# Side-chain replacements in a minibinder against a bacterial glyoxalase-family protein

Target, a bacterial glyoxalase/fosfomycin resistance/dioxygenase domain-containing protein: MTHSSAPKGYFTVCPYLVLENPEAELTFLTATFGAEIRARLHDDQNRVKHAEVLFGDSMVMIGLAGGPEQALPGMVHVYVPDCDQSYAAALAAGAETIMAPADQFYGDRSAGVRSSNGISWWIATQKEVVTPEETQRRLLAQNG

Starting design, an 82-residue minibinder: GLSIAELIKEIRKALREAQNASEAEAERREREVEKLFEELLKEAKRAKENGEDVEETETFIRGFEIVMERWRKRREEERRRQ

Computed backbone of the complex, before any changes:
Amino acid sequence: MTHSSAPKGYFTVCPYLVLENPEAELTFLTATFGAEIRARLHDDQNRVKHAEVLFGDSMVMIGLAGGPEQALPGMVHVYVPDCDQSYAAALAAGAETIMAPADQFYGDRSAGVRSSNGISWWIATQKEVVTPEETQRRLLAQNG
Amino acid sequence: GLSIAELIKEIRKALREAQNASEAEAERREREVEKLFEELLKEAKRAKENGEDVEETETFIRGFEIVMERWRKRREEERRRQ
């Protein structure tokens, strides 16, 4: 591929999560984020083998663990309109808390949850625009 | 009756089953989820009146309402396409 590599409807980079239970993650993502399931392929035992989840301008791909593919830990960061609402939805959808919503030195309000497949979803809403230089200063002051 | 923790566990299970159900079953399963949720609201109120910390429970309640509204909207949109 020597030019724009993504087919129409796809993206240059699509993270790929390999999961023990793809269907559970799809249910979690639609419930938590309202994400659209663009594709859902099943194996001959009717398990979800591959899926594609749209987050508006981004896509996450999901695959079934097993055979040569093992479930791997993963972390995805997601910007949303309202961190607290998405966090609450995540808990209702079965996630466990890593970090409850809190304002961060770098200007985001963020929260962290872990899905039943063990994937960490970090949820944020930008509340303040902080320059890279100011962010660096705040980071050093926090550690001191 | 069920404790708050047991109700939340049952609500999560019932919600997952409802979201994965056929359209023919969706309304019945929604009613099952709503009955459990109504009981959770009663238990949360009692716990709060008894001075217990219900912040996490209230977060779950708000999240449940968001998830159910999103699910109902998707079902309505799918019916319109058919």

All structures here were computed, and every effect on binding is likewise a prediction rather than a measurement.

The site on the target comprised two alanine-rich helical stretches, E23 to F33 and Q85 to A92, with the nearby loop residues G34 and G94. Such small residues leave the backbone relatively accessible.

From helix 1 of the starting binder, R12 hydrogen-bonded to the backbone of target L91 and A95, while Q19 lay against target T27 and N20 hydrogen-bonded to it. From helix 3, T59, F60, I66 and V67 covered the target's second stretch, with V67 also reaching target A31. Binder R70 hydrogen-bonded to the backbone of target A31 and T32, and binder R74 rested on target T30.

Each mutant of the binder was compared with the parent, meaning the best design up to that point.

## L to M at position 15, R to M at position 70

Modeling suggested that, upon these replacements, the binder lost much of its affinity. L15 had grazed target A92, whereas M15 found no stable partner. M70 lay against target F33 but could not donate arginine's hydrogen bonds to the backbone. Their loss was a plausible cause, although neither replacement was tested alone.

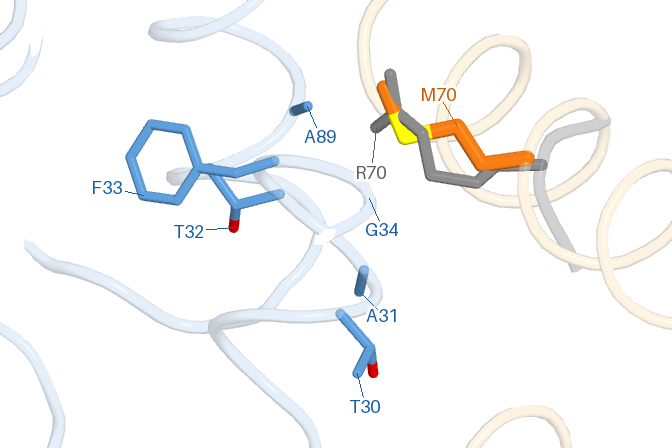
R (gray) to M (orange) at binder position 70, with target residues including A31, T32 and F33 in blue. Each close-up shows one of several predicted models, with close polar atoms joined by dashes; some don't hold up in repeat predictions, and the text doesn't count them.

## G to V at position 63, R to W at position 70

With V63 and W70, the binder's predicted hold on the target loosened greatly. No reliable complex emerged, so only the old contacts offered clues. G63 had sat close to target A88, A89 and A92, where valine might not fit, and a rigid tryptophan was unlikely to reproduce the hydrogen bonds of R70.

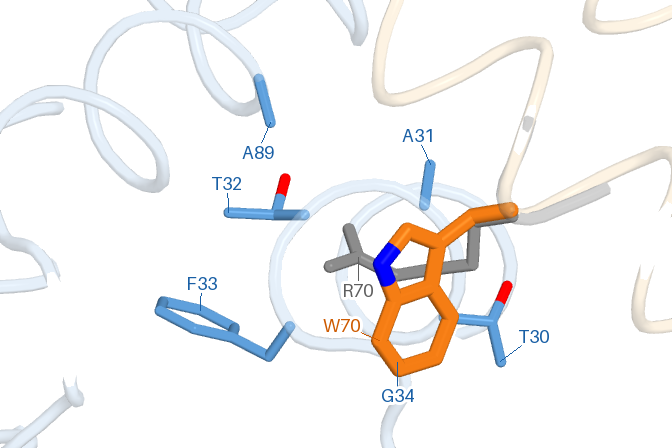
R to W at position 70, superimposed on the parent's pose beside target A31, T32 and G34.

## E to I at position 17, Q to F at position 19

With I17 and F19, the mutant likely ranked above the parent as a binder. Position 17 made no lasting contact before or after. Q19 had reached only target T27, whereas F19 spread over T27, T30 and A31. Burial of their methyl groups under the ring could explain the gain, though an indirect contribution from I17 remained possible. Both replacements were carried forward.

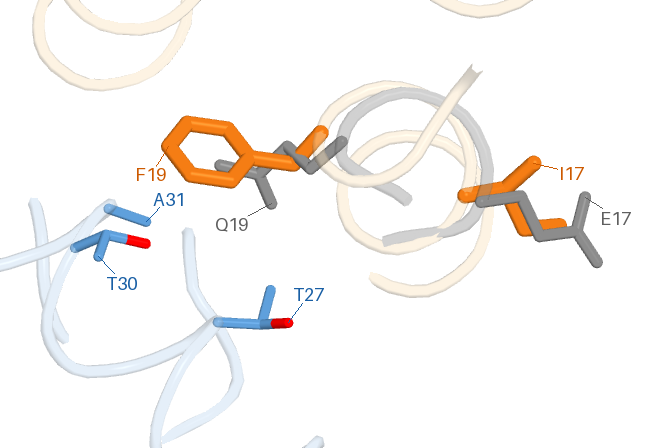
Q to F at position 19 and E to I at position 17, with target T27, T30 and A31.

## R to L at position 70, R to H at position 74

The predicted affinity conferred by L70 and H74 trailed far behind the parent's. L70 lay along target A31 through G34, and H74 met target T30, which R74 had only brushed in this parent. However, the backbone bonds of R70 vanished, as did the bond from binder N20 to target T27 and the contact of binder F60 with target L91. Nonpolar contact apparently could not compensate.

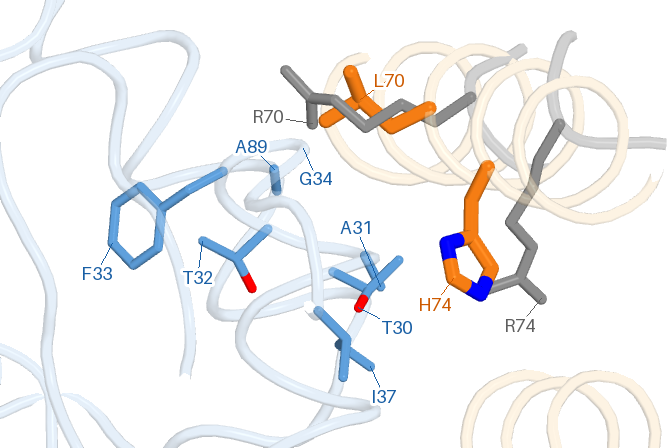
R to L at position 70 and R to H at position 74, with target T30 through G34.

## N to G at position 20, V to F at position 67

Modeling indicated a large loss of affinity with G20 and F67, and gave no trustworthy arrangement of the complex. Glycine removed the side chain that had bonded to target T27, and it tends to weaken helices. V67 had fitted between target A31 and A89, possibly too tight a space for phenylalanine. Either change could have been responsible.

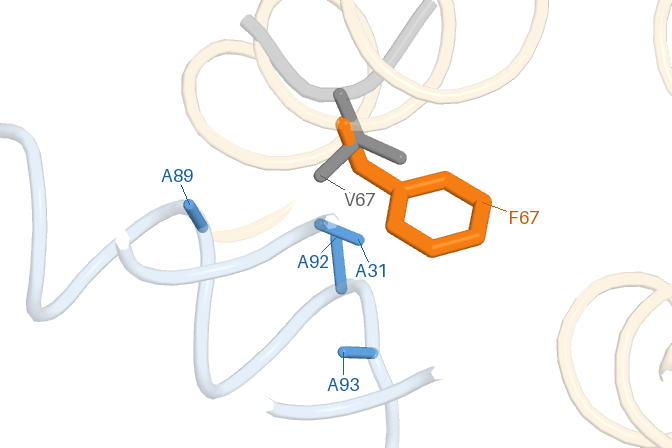
V to F at position 67, with target A31, A89, A92 and A93.

## G to M at position 63, R to Y at position 74

With M63 and Y74, the binder's computed hold loosened. M63 settled against target Q85, A88 and A89, and Y74 hydrogen-bonded to target E23 and R40. Yet the binder shifted, gaining contacts along helix 1 while its N20 lost target T27 and its T59 lost target Y87. The new interactions seemingly did not repay the disturbance of the old fit.

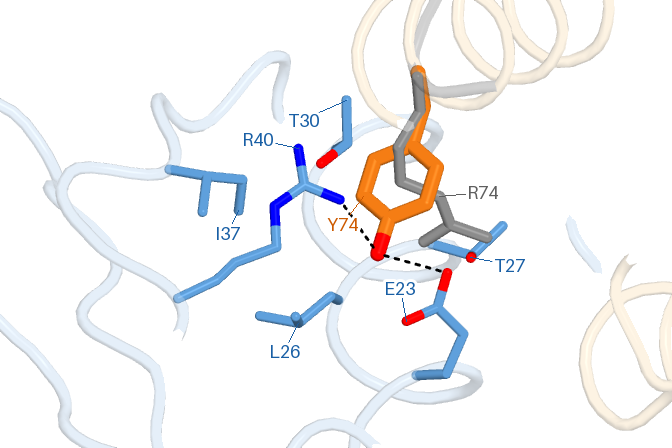
R to Y at position 74, with the parent superimposed on the new pose near target E23, L26, T30 and R40.

## R to V at position 12, F to Y at position 19

With V12 and Y19, the mutant likely ranked alongside the parent in predicted binding, and the parent was kept. V12 still touched target G94 but gave up the backbone bonds to L91 and A95, suggesting that these were dispensable. Y19 covered the same target residues as F19, as might be expected of a similar ring.

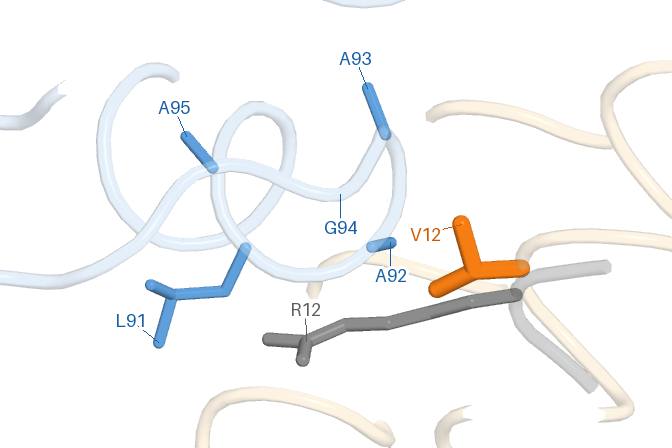
R to V at position 12, with target L91 through A95.

## T to F at position 59, G to W at position 63

The affinity expected from F59 and W63 fell far short of the parent's, and the mutant could not be placed with confidence. T59 had rested on target Y87 and A88, with binder G63 a helical turn away. Large rings at these positions probably kept the two proteins' helices apart.

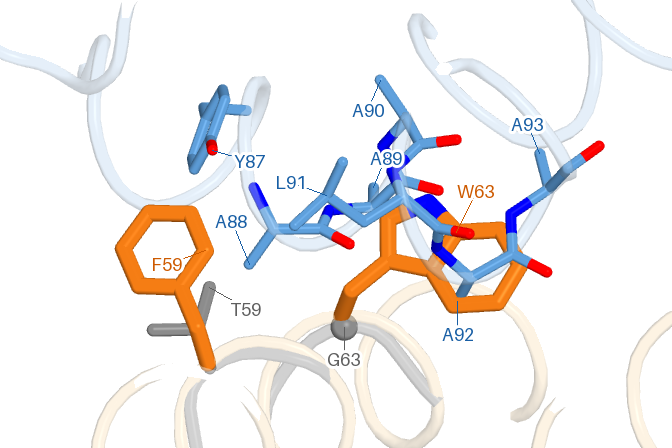
T to F at position 59 and G to W at position 63, superimposed on the parent's pose beside target Y87 through A93.

## L to V at position 15, R to L at position 70

Modeling suggested that, with V15 and L70, the binder lost affinity sharply, and its position on the target became uncertain. In the parent, L15 leaned on target A92, which the shorter valine might not reach. Leucine at position 70 again removed the means of bonding to the target backbone.

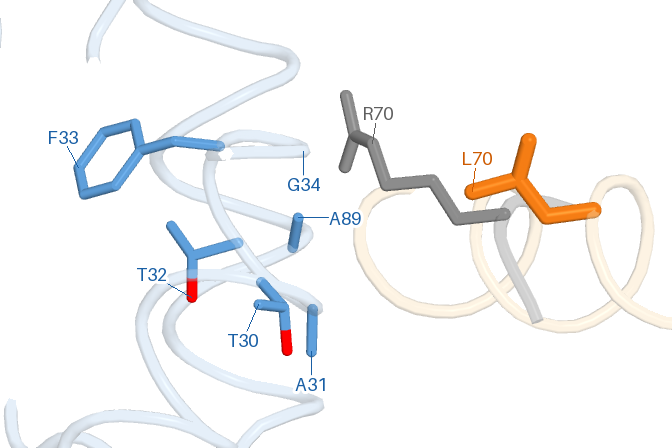
R to L at position 70, superimposed on the parent's pose beside target A31, T32 and G34.

## F to Y at position 19, R to N at position 70

With Y19 and N70, the predicted hold on the target loosened. Y19 preserved the ring's contacts and had been tolerated earlier, which pointed to position 70. N70 still bonded to the backbone of target A31 and touched G34, but missed T32. This partial mimicry of arginine may explain why the loss was milder than in mutants with a hydrophobic residue there.

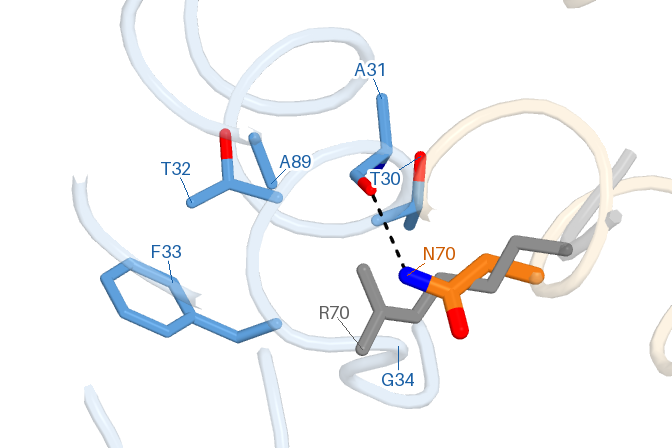
R to N at position 70, with target A31, T32 and G34.

## F to Y at position 60, G to V at position 63

With Y60 and V63, the mutant likely ranked far below the parent as a binder. No dependable complex was obtained. F60 had covered target L91 and A92, a nonpolar patch where a hydroxyl could be costly to bury, and valine may again have crowded the space left by G63.

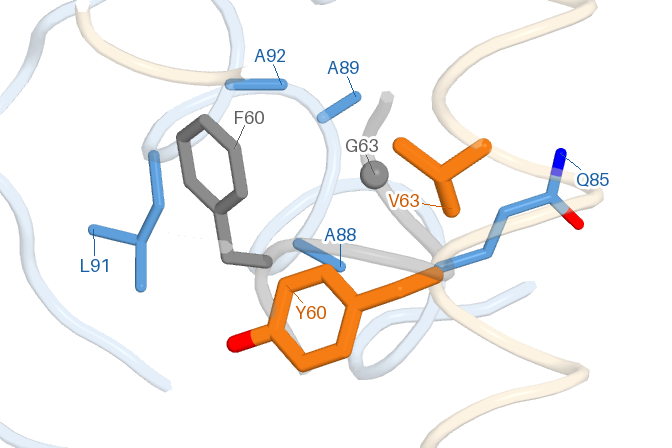
G to V at position 63 and F to Y at position 60, with target A88, A89, L91 and A92.

## F to I at position 19, I to L at position 66

The computed affinity conferred by I19 and L66 trailed the parent's by a wide margin. I19 kept target T27 but lost T30 and A31. L66 only skimmed target Q85, whereas I66 had fitted against both Q85 and A89. Both positions stayed hydrophobic, so shape and reach appeared to matter.

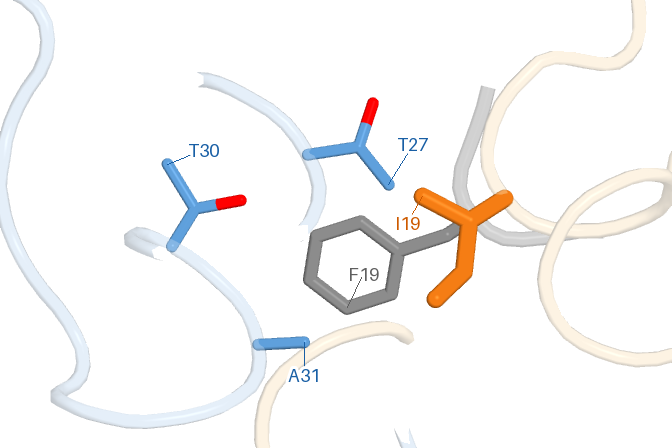
F to I at position 19, with target T27, T30 and A31.

## R to I at position 12, F to P at position 64

Modeling pointed to a steep loss of affinity with I12 and P64, without a credible bound structure. I12 could not form arginine's bonds to the target backbone, but valine had been tolerated there. Proline was the stronger suspect: although F64 had scarcely met target A92, a proline at this position could disrupt binder helix 3.

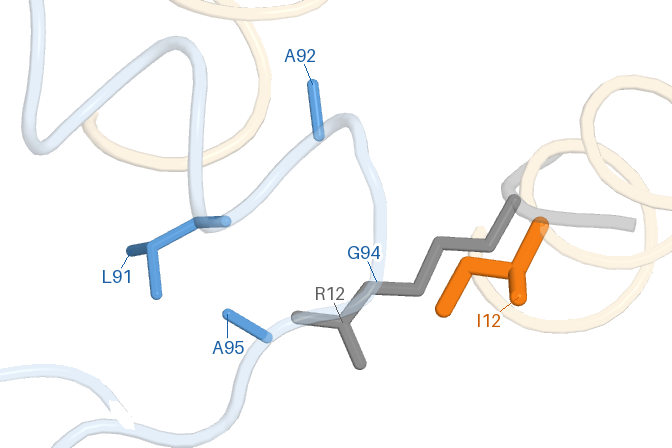
R to I at position 12, superimposed on the parent's pose beside target L91, G94 and A95.

## R to Q at position 12, R to Y at position 16

With Q12 and Y16, the binder's predicted hold tightened. Q12 retained the backbone bond to target L91 and the contact with G94, losing the bond to A95. R16 had only grazed target T27, whereas Y16 lay across A24 and T27. A further ring over small side chains plausibly helped, but the replacements were not separated. This mutant became the parent.

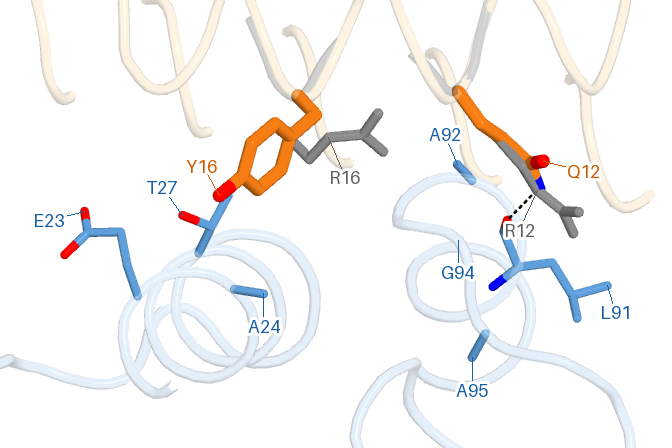
R to Q at position 12 and R to Y at position 16, with target A24, T27, L91 and G94.

## L to I at position 15, I to V at position 66

With I15 and V66, the mutant likely ranked level with the parent in modeled binding, and was not adopted. I15 still met target A92, and V66 still met target Q85 and A89. Valine shares isoleucine's β-branch, which may be why it preserved contacts that leucine at position 66 had lost.

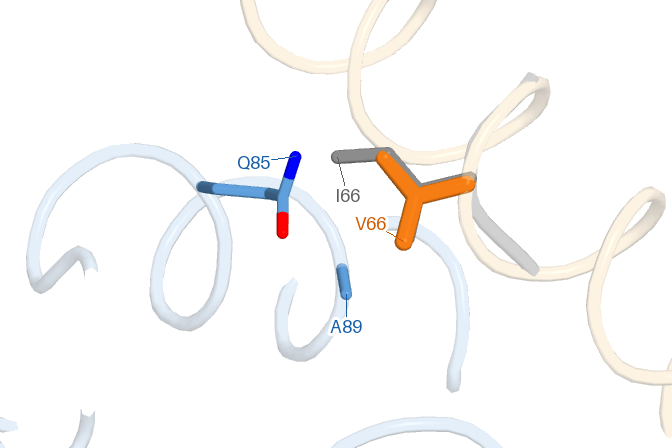
I to V at position 66, with target Q85 and A89.

## G to L at position 63, I to L at position 66

The predicted affinity conferred by L63 and L66 lay far below the parent's, and no convincing placement was found. L66 had previously made poor contact with target Q85. L63 added bulk opposite target A88, A89 and A92, in keeping with the idea that this surface required a close approach.

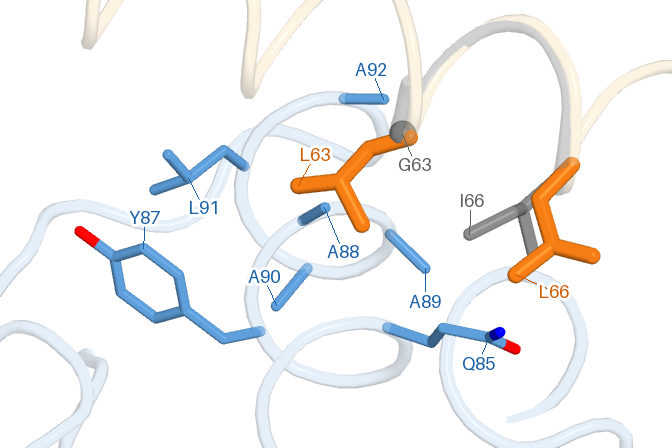
G to L at position 63 and I to L at position 66, superimposed on the parent's pose beside target Q85, A88, A89 and A92.

## S to P at position 22, R to E at position 62

Modeling suggested that, upon these replacements, the binder retained about the same affinity, and the parent stood. Position 22 lay in a binder loop and made no persistent target contact with either residue. E62 rested on target A88, which R62 had merely brushed, but the added contact and reversed charge brought no evident benefit.

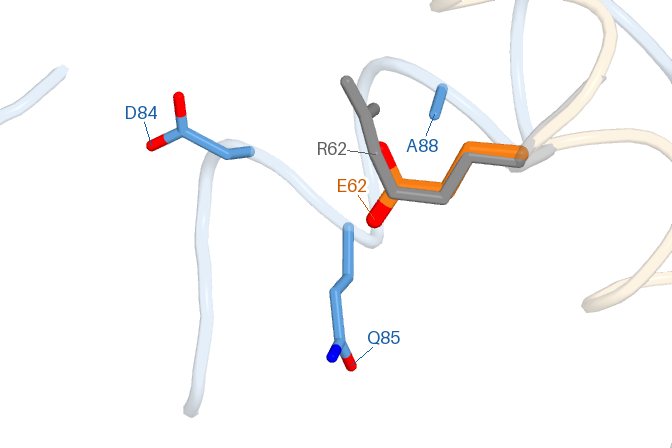
R to E at position 62, with target D84, Q85 and A88.

## Y to R at position 16, T to A at position 59

With R16 and A59, the binder's expected hold loosened. Restoring arginine gave up the ring's contact with target A24 and most of that with T27. A59 only skimmed target Y87, A88 and L91, where threonine had sat firmly on Y87 and A88. Either loss could have contributed, and renewed contact between binder F19 and target T30 did not offset them.

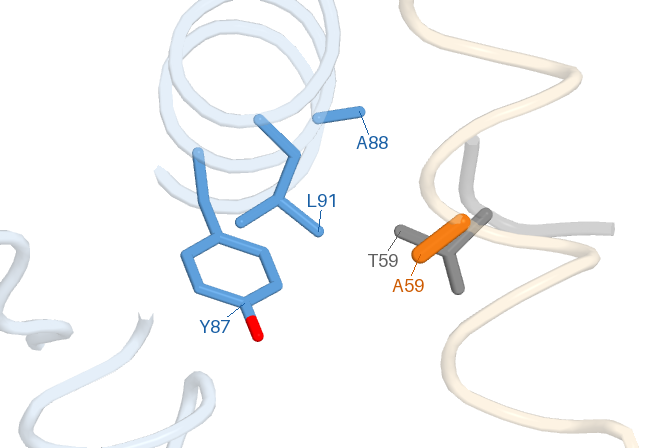
T to A at position 59, with target Y87, A88 and L91.

## The resulting design

The best design combined R to Q at position 12, R to Y at position 16, E to I at position 17 and Q to F at position 19. It ranked far above the starting design in predicted binding, and its interface was modeled with confidence.

Final sequence: GLSIAELIKEIQKALYIAFNASEAEAERREREVEKLFEELLKEAKRAKENGEDVEETETFIRGFEIVMERWRKRREEERRRQ

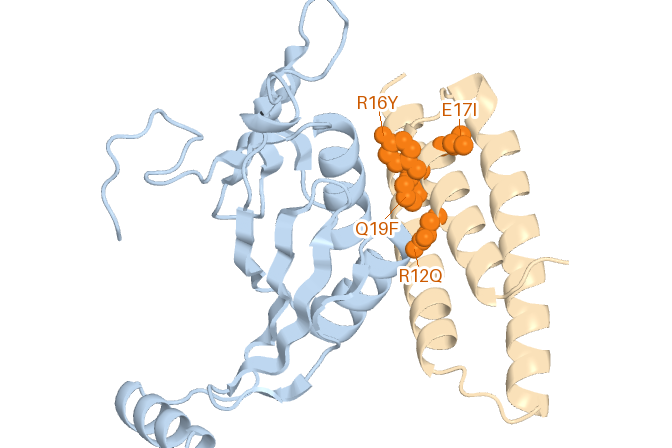
The final complex, with the target pale blue, the binder pale orange and side chains that differ from the start as orange spheres.

## What this target wants from a binder

Because replacements came in pairs, preferences at single positions are inferences. On binder helix 1, the predictions favored aromatic rings at positions 16 and 19, covering target A24, T27 and A31, alongside an N20 that hydrogen-bonded to target T27. Position 15 accepted L or I against target A92, and position 12 accommodated R, Q or V.

On binder helix 3, they favored a close fit to the target's alanines: T at position 59, F at 60, G at 63, a β-branched I or V at 66, and V at 67. Position 70 was best served by arginine, which could bond to the backbone of both target A31 and T32.

The predictions disfavored bulk at binder position 63, hydrophobic residues at 70 and leucine at 66. On thinner evidence, they also argued against large rings at 59 or 67 and proline within helix 3. Added contacts were favored only where the existing fit was preserved.